# Fitting a nanobody to a SnoaL-like domain

The binding site on this SnoaL-like domain-containing protein from Alphaproteobacteria poses a mixed chemical problem. Its strands offer hydrophobic side chains, while a nearby helix and loops carry charges and polar groups. A binder has to cover the oily surface without stranding those polar groups away from water.

Target sequence: MREEAVMLSKDELIDLVEKRYFNVMDEGRLDETLECLAADCVWNIYPAGIVLKGRDDDIRAAFEDAMARYPKMWHGNFEWTVDEAAQRVAAVFDVRLTDTNGNETELSNAKLFRIEDGKFKRLDLYFSSSDSVVNAPD

Starting nanobody: EVQLVESGGGLVQTGGSLRLSCTASGSIILFSVMGWYRQVPGTQYELVAGIDGRRNTEYEDSVKGRFTISRDNAKNTLYLQMNSLKPEDTGMYYCAGKDVFTNDDSWGQGTQVTVSS

Predicted structure:
């Protein structure tokens, strides 16, 4: 008997990324956020070239660290590009991060999602900034 | 907030070696770039060595071939191996990193390196 892959519609793909992933992440719900990921998910972060392997390994550790650094997060103003046949979503969106001192940072990012069997198998995150040096303190 | 703590500085003779360590309170894998900087009081900070997430390295010309930067992500530690030290290498050495998400900079408090003749 051949096992059928789960295929999501365009609207279901958008709901997965927006509602089940980003909205849940913004509520600080780490375990539920990670449920969107396949166990062997790979998250690439560019331009730095960071590679995070494994939902319960590198990726969990990165989310724990990010949520500790930025207890308040917001992702919104999404612009979607969806390839339903390939099960791929590209999103351009705004981010607001608030650190433990209450300082707020605003960003615009792009993230590509490759979905297999209803789970994220690969995440590619792109930042617009790529400073190669740390700014000296005054 | 990620805290960076340097260690391994000290007094050493010309031609000697030191290994600086920088331990982070959080994961260093989330820094887009890390580096070692040095300062002689009253001067600008000088990048000594940098390393990014792909382990591409960059060195100030006067330290090329003598200093080696490396990172151990599992130990959340950045290293600077300093060989063939010269009096000109004397200064306060700082570990720094740039947060991949926000581009915010994190700096340690520094460790003194003094190279005697």
């Amino acid at each position: 008997m051949r096992e059928e892959a789960v295929m999501l519609s365009k609207d279901e793909l958008i709901d997965l990324v927006e509602k089940r992933y980003f909205n849940v992440m913004d509520e600080g719900r780490l375990d539920e956020t990670l449920e969107c990921l396949a166990a062997d998910c790979v998250w690439n972060i560019y331009p730095a070239g960071i590679v995070l392997k494994g939902r319960d390994d590198d990726i969990r550790a990165a989310f724990e660290d990010a949520m500790a650094r930025y207890p308040k997060m917001w992702h919104g103003n999404f612009e979607w590009t969806v390839d339903e046949a390939a099960q791929r979503v590209a999103a351009v969106f705004d981010v607001r991060l608030t650190d433990t001192n209450g300082n707020e940072t605003e960003l615009s990012n792009a993230k590509l999602f490759r979905i297999e069997d209803g789970k994220f198998k690969r995440l590619d995150l792109y930042f617009s900034s790529s400073d190669s040096v740390v700014n000296a303190p005054d | 907030e990620v805290q960076l703590v340097e260690s391994g500085g000290g007094l050493v003779q010309t031609g000697g070696s030191l290994r600086l360590s920088c331990t982070a309170s959080g994961s260093i894998i989330l820094f887009s770039v890390m580096g070692w900087y040095r300062q002689v009081p009253g001067t600008q900070y000088e990048l000594v060595a940098g390393i990014d997430g792909r382990r591409n390295t960059e060195y100030e010309d006067s330290v090329k071939g003598r200093f080696t930067i490396s990172r151990d992500n599992a130990k959340n530690t950045l290293y600077l191996q300093m060989n063939s030290l010269k009096p000109e290498d004397t200064g306060m050495y700082y570990c720094a990193g740039k947060d991949v998400f926000t581009n915010d900079d994190s700096w340690g408090q520094g460790t003194q390196v003094t190279v005697s003749s």

Numbering runs sequentially along each chain and follows no antibody scheme. All structures and binding outcomes here are computer predictions, not measurements.

## I29L + G53A

What do I29->L + G53->A do in CDR1 and CDR2? The variant is predicted to bind better. L29 keeps isoleucine's contact with the target's L52 and also reaches its D58. A53 rests against target I50, which glycine only brushes, and binder R54 gains a hydrogen bond to the backbone of target P47. Closer hydrophobic packing may outweigh some lost CDR3 contacts. This becomes the working design.

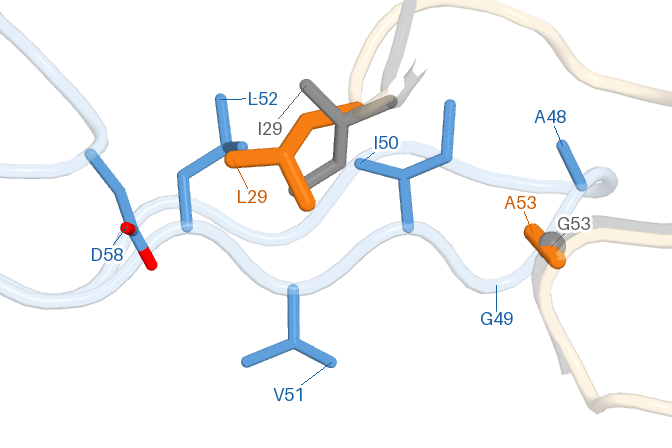
I29->L + G53->A near target I50, L52 and D58, with old side chains gray, new ones orange and target residues blue. These views use one predicted model apiece and draw its polar contacts as dashes; the text counts only contacts that most of the models share.

## V33L + N56D + K98R + N103K

How does V33->L + N56->D + K98->R + N103->K fare? The calculation favors it. In CDR3, R98 gives up lysine's salt bridge to target D131 but hydrogen-bonds to the target's S132 and V133 backbone. K103 takes over the bridge and bonds to target S129. L33 loosens its contact with target S132, and position 56 still has no steady partner. The richer polar network may help, though no swap is isolated. The whole set is carried forward.

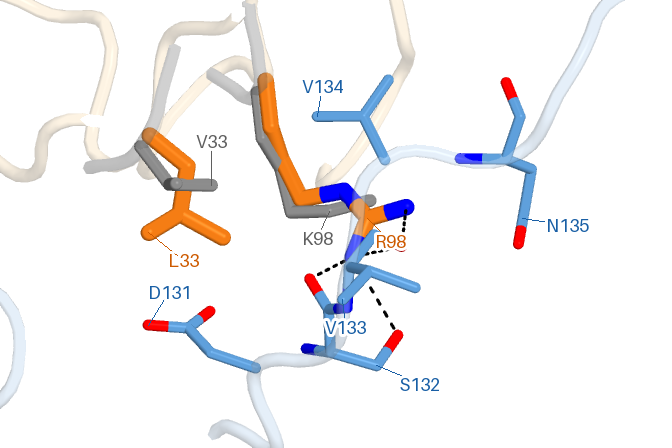
K98->R + V33->L beside target D131 through N135.

## D99T + D105G

What follows from D99->T + D105->G in CDR3? Predicted binding is worse. The binder's D99 forms a salt bridge with target R69 and a hydrogen bond with target Y70, and neutral threonine keeps neither. G105 loses aspartate's bond to the backbone of target N135. The lost charge pair is a plausible cause, and the working design stays.

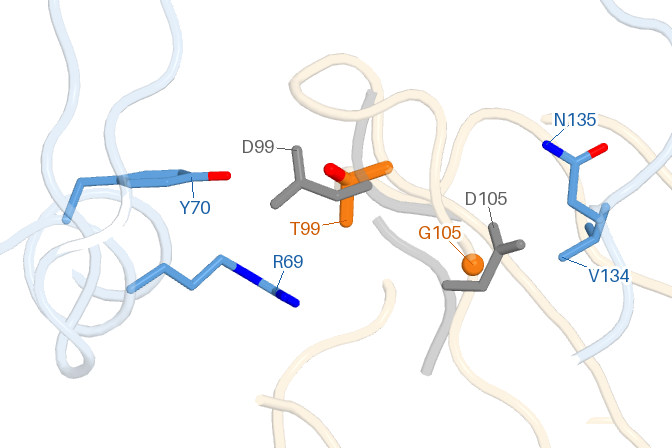
D99->T + D105->G with target R69, Y70, V134 and N135.

## L29Y + L30I

How does CDR1 respond to L29->Y + L30->I? The pair is predicted to be very harmful, leaving no reliable bound structure. In the working design, L29 lies against target L52 and D58, and L30 against the target's helical A62 and A66. A bulky ring and a branch close to the backbone may fit these surfaces poorly.

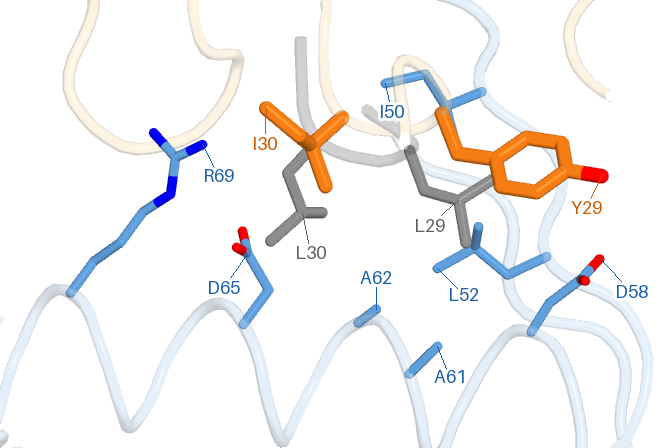
L30->I + L29->Y near target L52, D58, A62 and D65.

## R98K + D99E

What happens with R98->K + D99->E, which preserve both charges? The variant is predicted to bind worse. K98 bridges to target D131 but lacks arginine's bond to target S132. The longer E99 still bonds to target Y70, yet misses the salt bridge with R69. Geometry appears to matter as well as charge, and neither swap is kept.

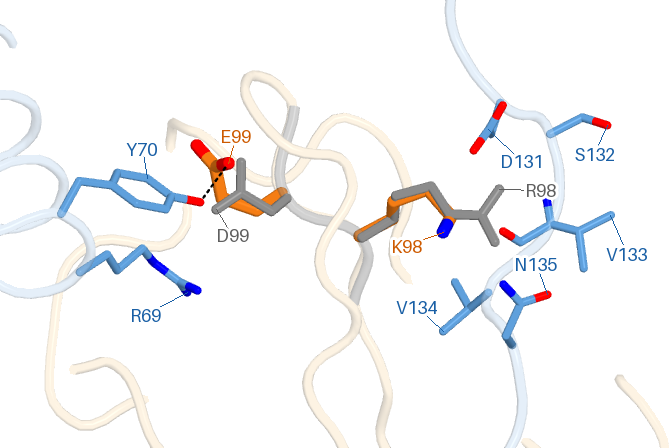
R98->K + D99->E with target R69, Y70, D131 and S132.

## L29F + R98Y

What do the aromatic swaps L29->F + R98->Y bring? The calculation strongly disfavors them and finds no dependable placement for the binder. Phenylalanine may be too broad for leucine's spot by target L52, while tyrosine cannot copy the charged, flexible arginine that bonds to target S132 and V133. Either could be responsible.

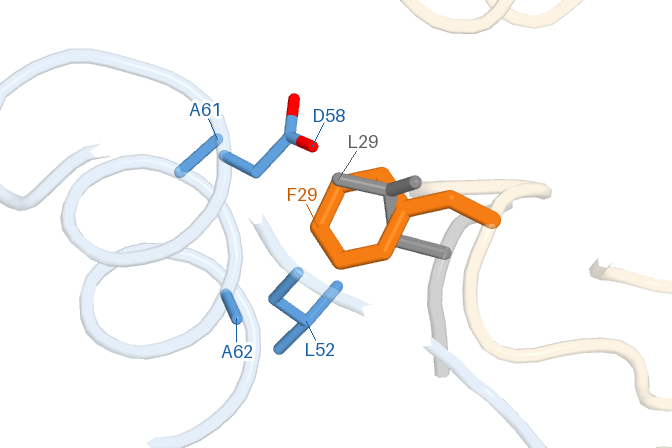
L29->F beside target L52, D58, A61 and A62.

## L30I + R98K

How does L30->I + R98->K compare? It is predicted to bind worse. I30 only grazes the target helix where leucine sits against A62 and A66. K98 touches target D131 and V134 but makes none of arginine's hydrogen bonds. New packing by the binder's V100 and F101 apparently does not compensate, so the working design is unchanged.

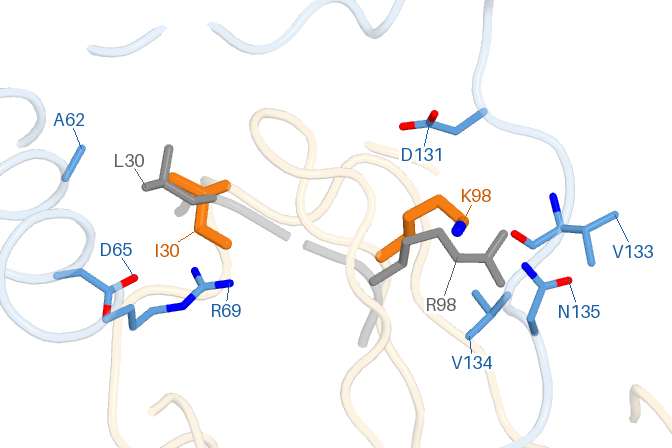
R98->K + L30->I with target A62, D65, D131 and V134.

## S27L + R54Q

What comes of S27->L + R54->Q in CDR1 and CDR2? Predicted binding is far worse, with no trustworthy complex to inspect. The binder's S27 sits by target D65 and bonds through its backbone to R69, a polar setting that may not suit leucine. Glutamine may fall short of the target's P47 backbone, which binder R54 reaches.

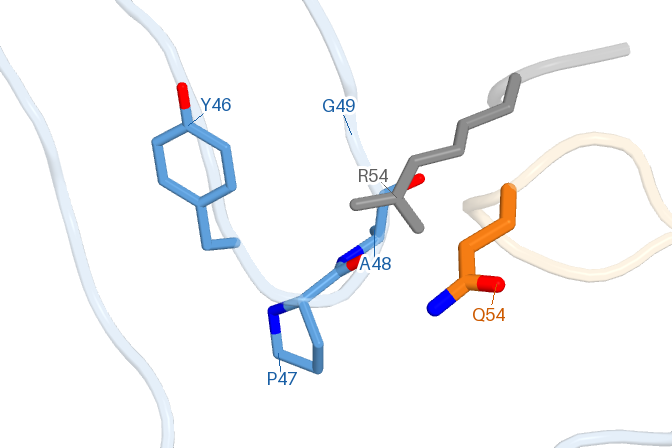
R54->Q beside target Y46, P47, A48 and G49.

## S27E + A53V + R98S + V100A

What is the effect of S27->E + A53->V + R98->S + V100->A? The set is predicted to be very harmful, and the binder's position becomes uncertain. E27 could be repelled by target D65. The binder's A53 and V100 both touch target I50, so enlarging one and shrinking the other may spoil that fit. S98 lacks arginine's reach toward target S132.

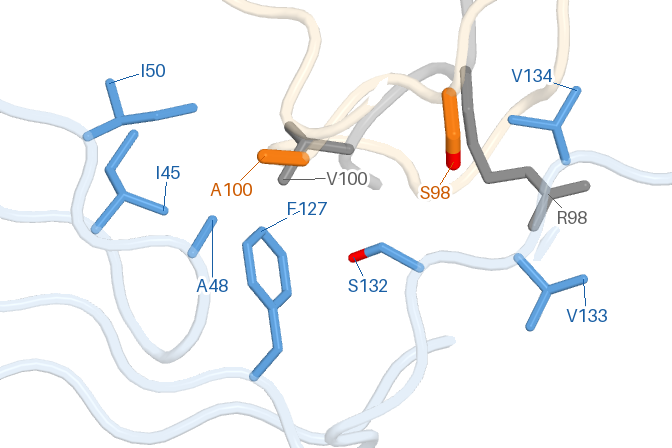
R98->S + V100->A near target I50, F127, S132 and V134.

## L30T + G97K + V100T + D105E

Where does L30->T + G97->K + V100->T + D105->E lead? The variant is heavily disfavored by the calculation, with no convincing binding arrangement. The threonines put hydroxyls where hydrocarbon meets target A62, A66 and I50. K97 adds bulk and charge near target V134, and E105 lengthens an acid bonded to the target's N135 backbone. Their separate effects are unknown.

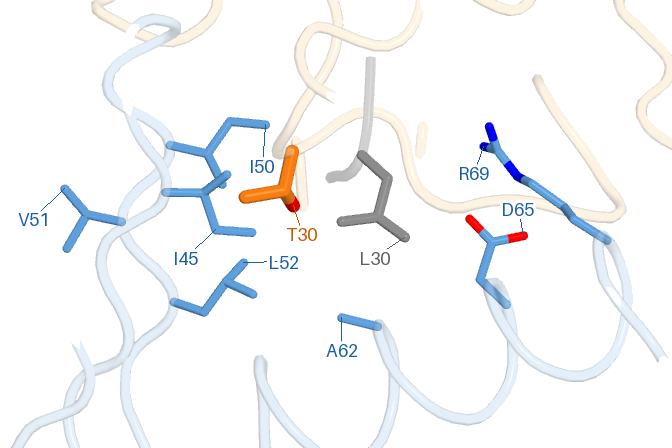
L30->T near target I50, A62 and D65, with the variant laid onto the earlier design's pose.

## R54G + T102I

What about R54->G + T102->I? This variant is predicted to bind much worse and yields no reliable structure. Glycine removes the side chain that meets target P47 and G49. In CDR3, isoleucine replaces a small polar residue nestled against target Y70 and T105. Lost contact, crowding or both could be at work.

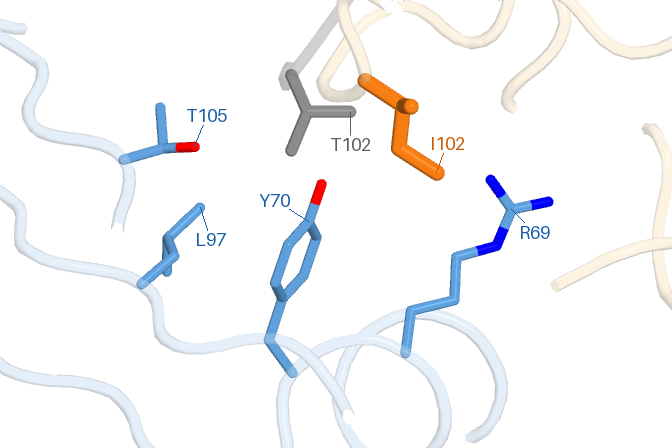
T102->I among target R69, Y70, L97 and T105.

## S32K + G97K + F101L + D105M

How is S32->K + G97->K + F101->L + D105->M judged? The calculation disfavors it sharply and cannot place the binder with confidence. The binder's F101 fills a hydrophobic pocket of target I45, Y70, L107, L125 and F127, which leucine may underfill. However, two lysines also replace tiny residues near the target, and M105 cannot make aspartate's side-chain hydrogen bonds.

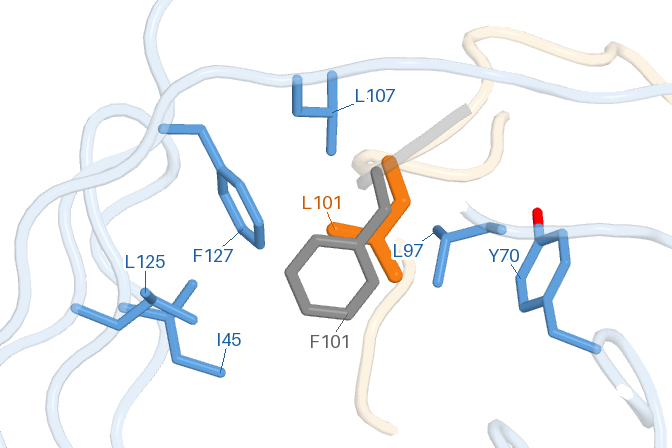
F101->L among target I45, Y70, L97, L107, L125 and F127.

## V100P + D105Y

What changes with V100->P + D105->Y in CDR3? The pair is predicted to be harmless, scoring about level with the working design, which stays. P100 remains on target I50 and adds F127, consistent with a need for compact hydrocarbon here. Y105 has no steady target contact, suggesting that aspartate's hold on target V134 and N135 is dispensable.

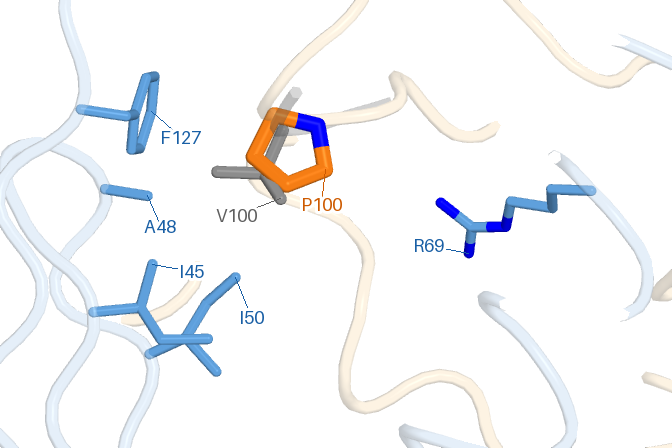
V100->P near target I45, I50 and F127.

## R98Y + D99E

What does R98->Y + D99->E do to this loop? Binding is predicted to be far worse. Y98 bonds to the backbone of target D131 but loses arginine's bonds to S132 and V133. E99 keeps the salt bridge with target R69, yet leaves Y70 and approaches the target's negative D65. That salt bridge alone is apparently not enough.

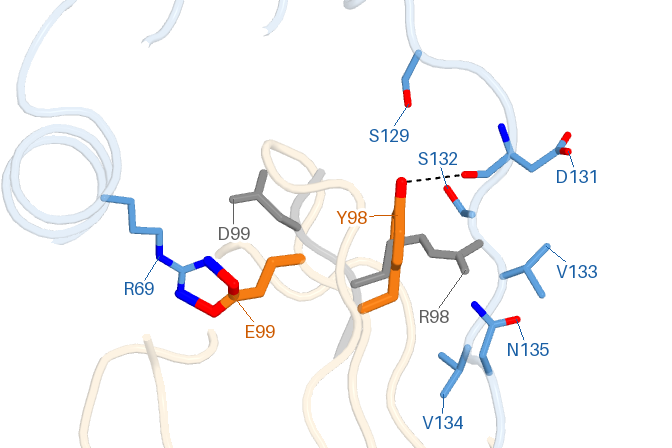
R98->Y + D99->E with target R69, D131, S132 and V133.

## F31I + D104P

How do F31->I + D104->P perform? They are predicted to be very harmful, with no credible complex. The binder's F31 lies against target R69, and isoleucine offers no aromatic face for that cation. P104 removes an acid close to the target's own D99, which might seem useful, but proline could also distort CDR3.

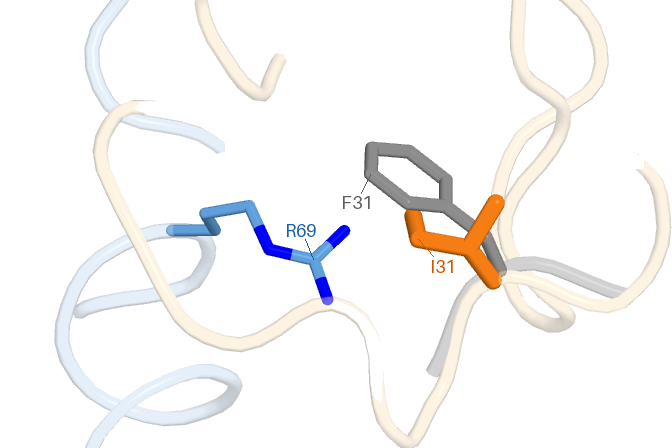
F31->I beside target R69.

## F31N + S32G + G97D + D99Q

What results from F31->N + S32->G + G97->D + D99->Q? The variant is predicted to bind far worse, and its placement is unreliable. Target R69 loses both the ring of binder F31 and the charge of binder D99, a likely cost. G32 and D97 may also alter loop shape where the original residues only skim the target.

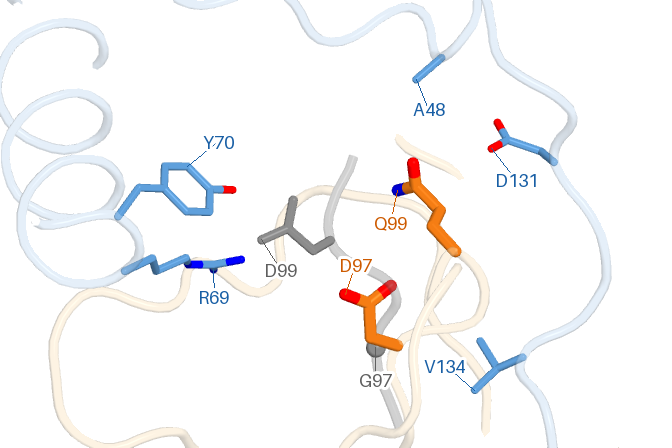
D99->Q + G97->D near target R69, Y70 and V134, with the variant laid onto the earlier design's pose.

## S32D + D105W

What happens with S32->D + D105->W? The pair is favored by the calculation and becomes the working design. D32 just brushes target A48, no longer reaching D131. W105 has no steady partner where aspartate meets target V134 and N135, and the framework's Y37 and Y45 lose their contacts with target V134 and A136. These contacts do not explain the gain.

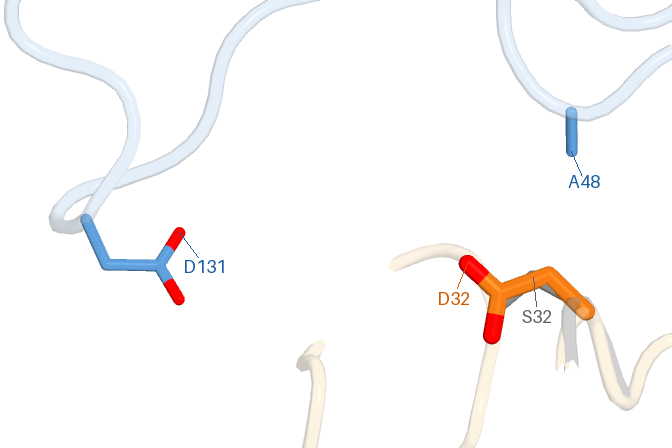
S32->D near target A48 and D131.

## The resulting design

The best design carries I29->L + S32->D + V33->L + G53->A + N56->D + K98->R + N103->K + D105->W. It is predicted to bind far better than the starting nanobody, with moderate confidence in the modelled interface.

Final sequence: EVQLVESGGGLVQTGGSLRLSCTASGSILLFDLMGWYRQVPGTQYELVAGIDARRDTEYEDSVKGRFTISRDNAKNTLYLQMNSLKPEDTGMYYCAGRDVFTKDWSWGQGTQVTVSS

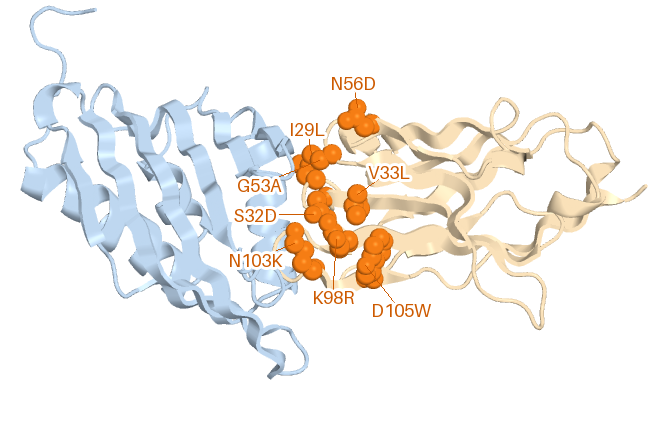
The whole final complex, with the target pale blue, the binder pale orange and side chains that differ from the start as orange spheres.

## What this target wants

Since the swaps come in groups, preferences at single positions are inferences. The predictions favor an aromatic ring at binder 101, in the pocket of target I45, Y70, L97, L107, L125 and F127. They favor leucines at binder 29 and 30, against target L52 and the helical alanines, and compact hydrocarbon around target I50: alanine at binder 53 and valine or proline at 100.

Target R69 and Y70 form the polar anchor, best served by the binder's short acidic D99, aromatic F31 and small T102. The binder's S27 stays beside target D65, and its long R54 reaches the target's P47 backbone.

Arginine is also favored at binder 98, although neither it nor the rest of the binder holds the target's C-terminal tail steadily in the final model. Position 105 tolerates large aromatics without a lasting contact.

The predictions disfavor variants with rings at binder 29 or 98, isoleucine or threonine at 30, a charged replacement for G97, or a longer or neutral side chain at 99.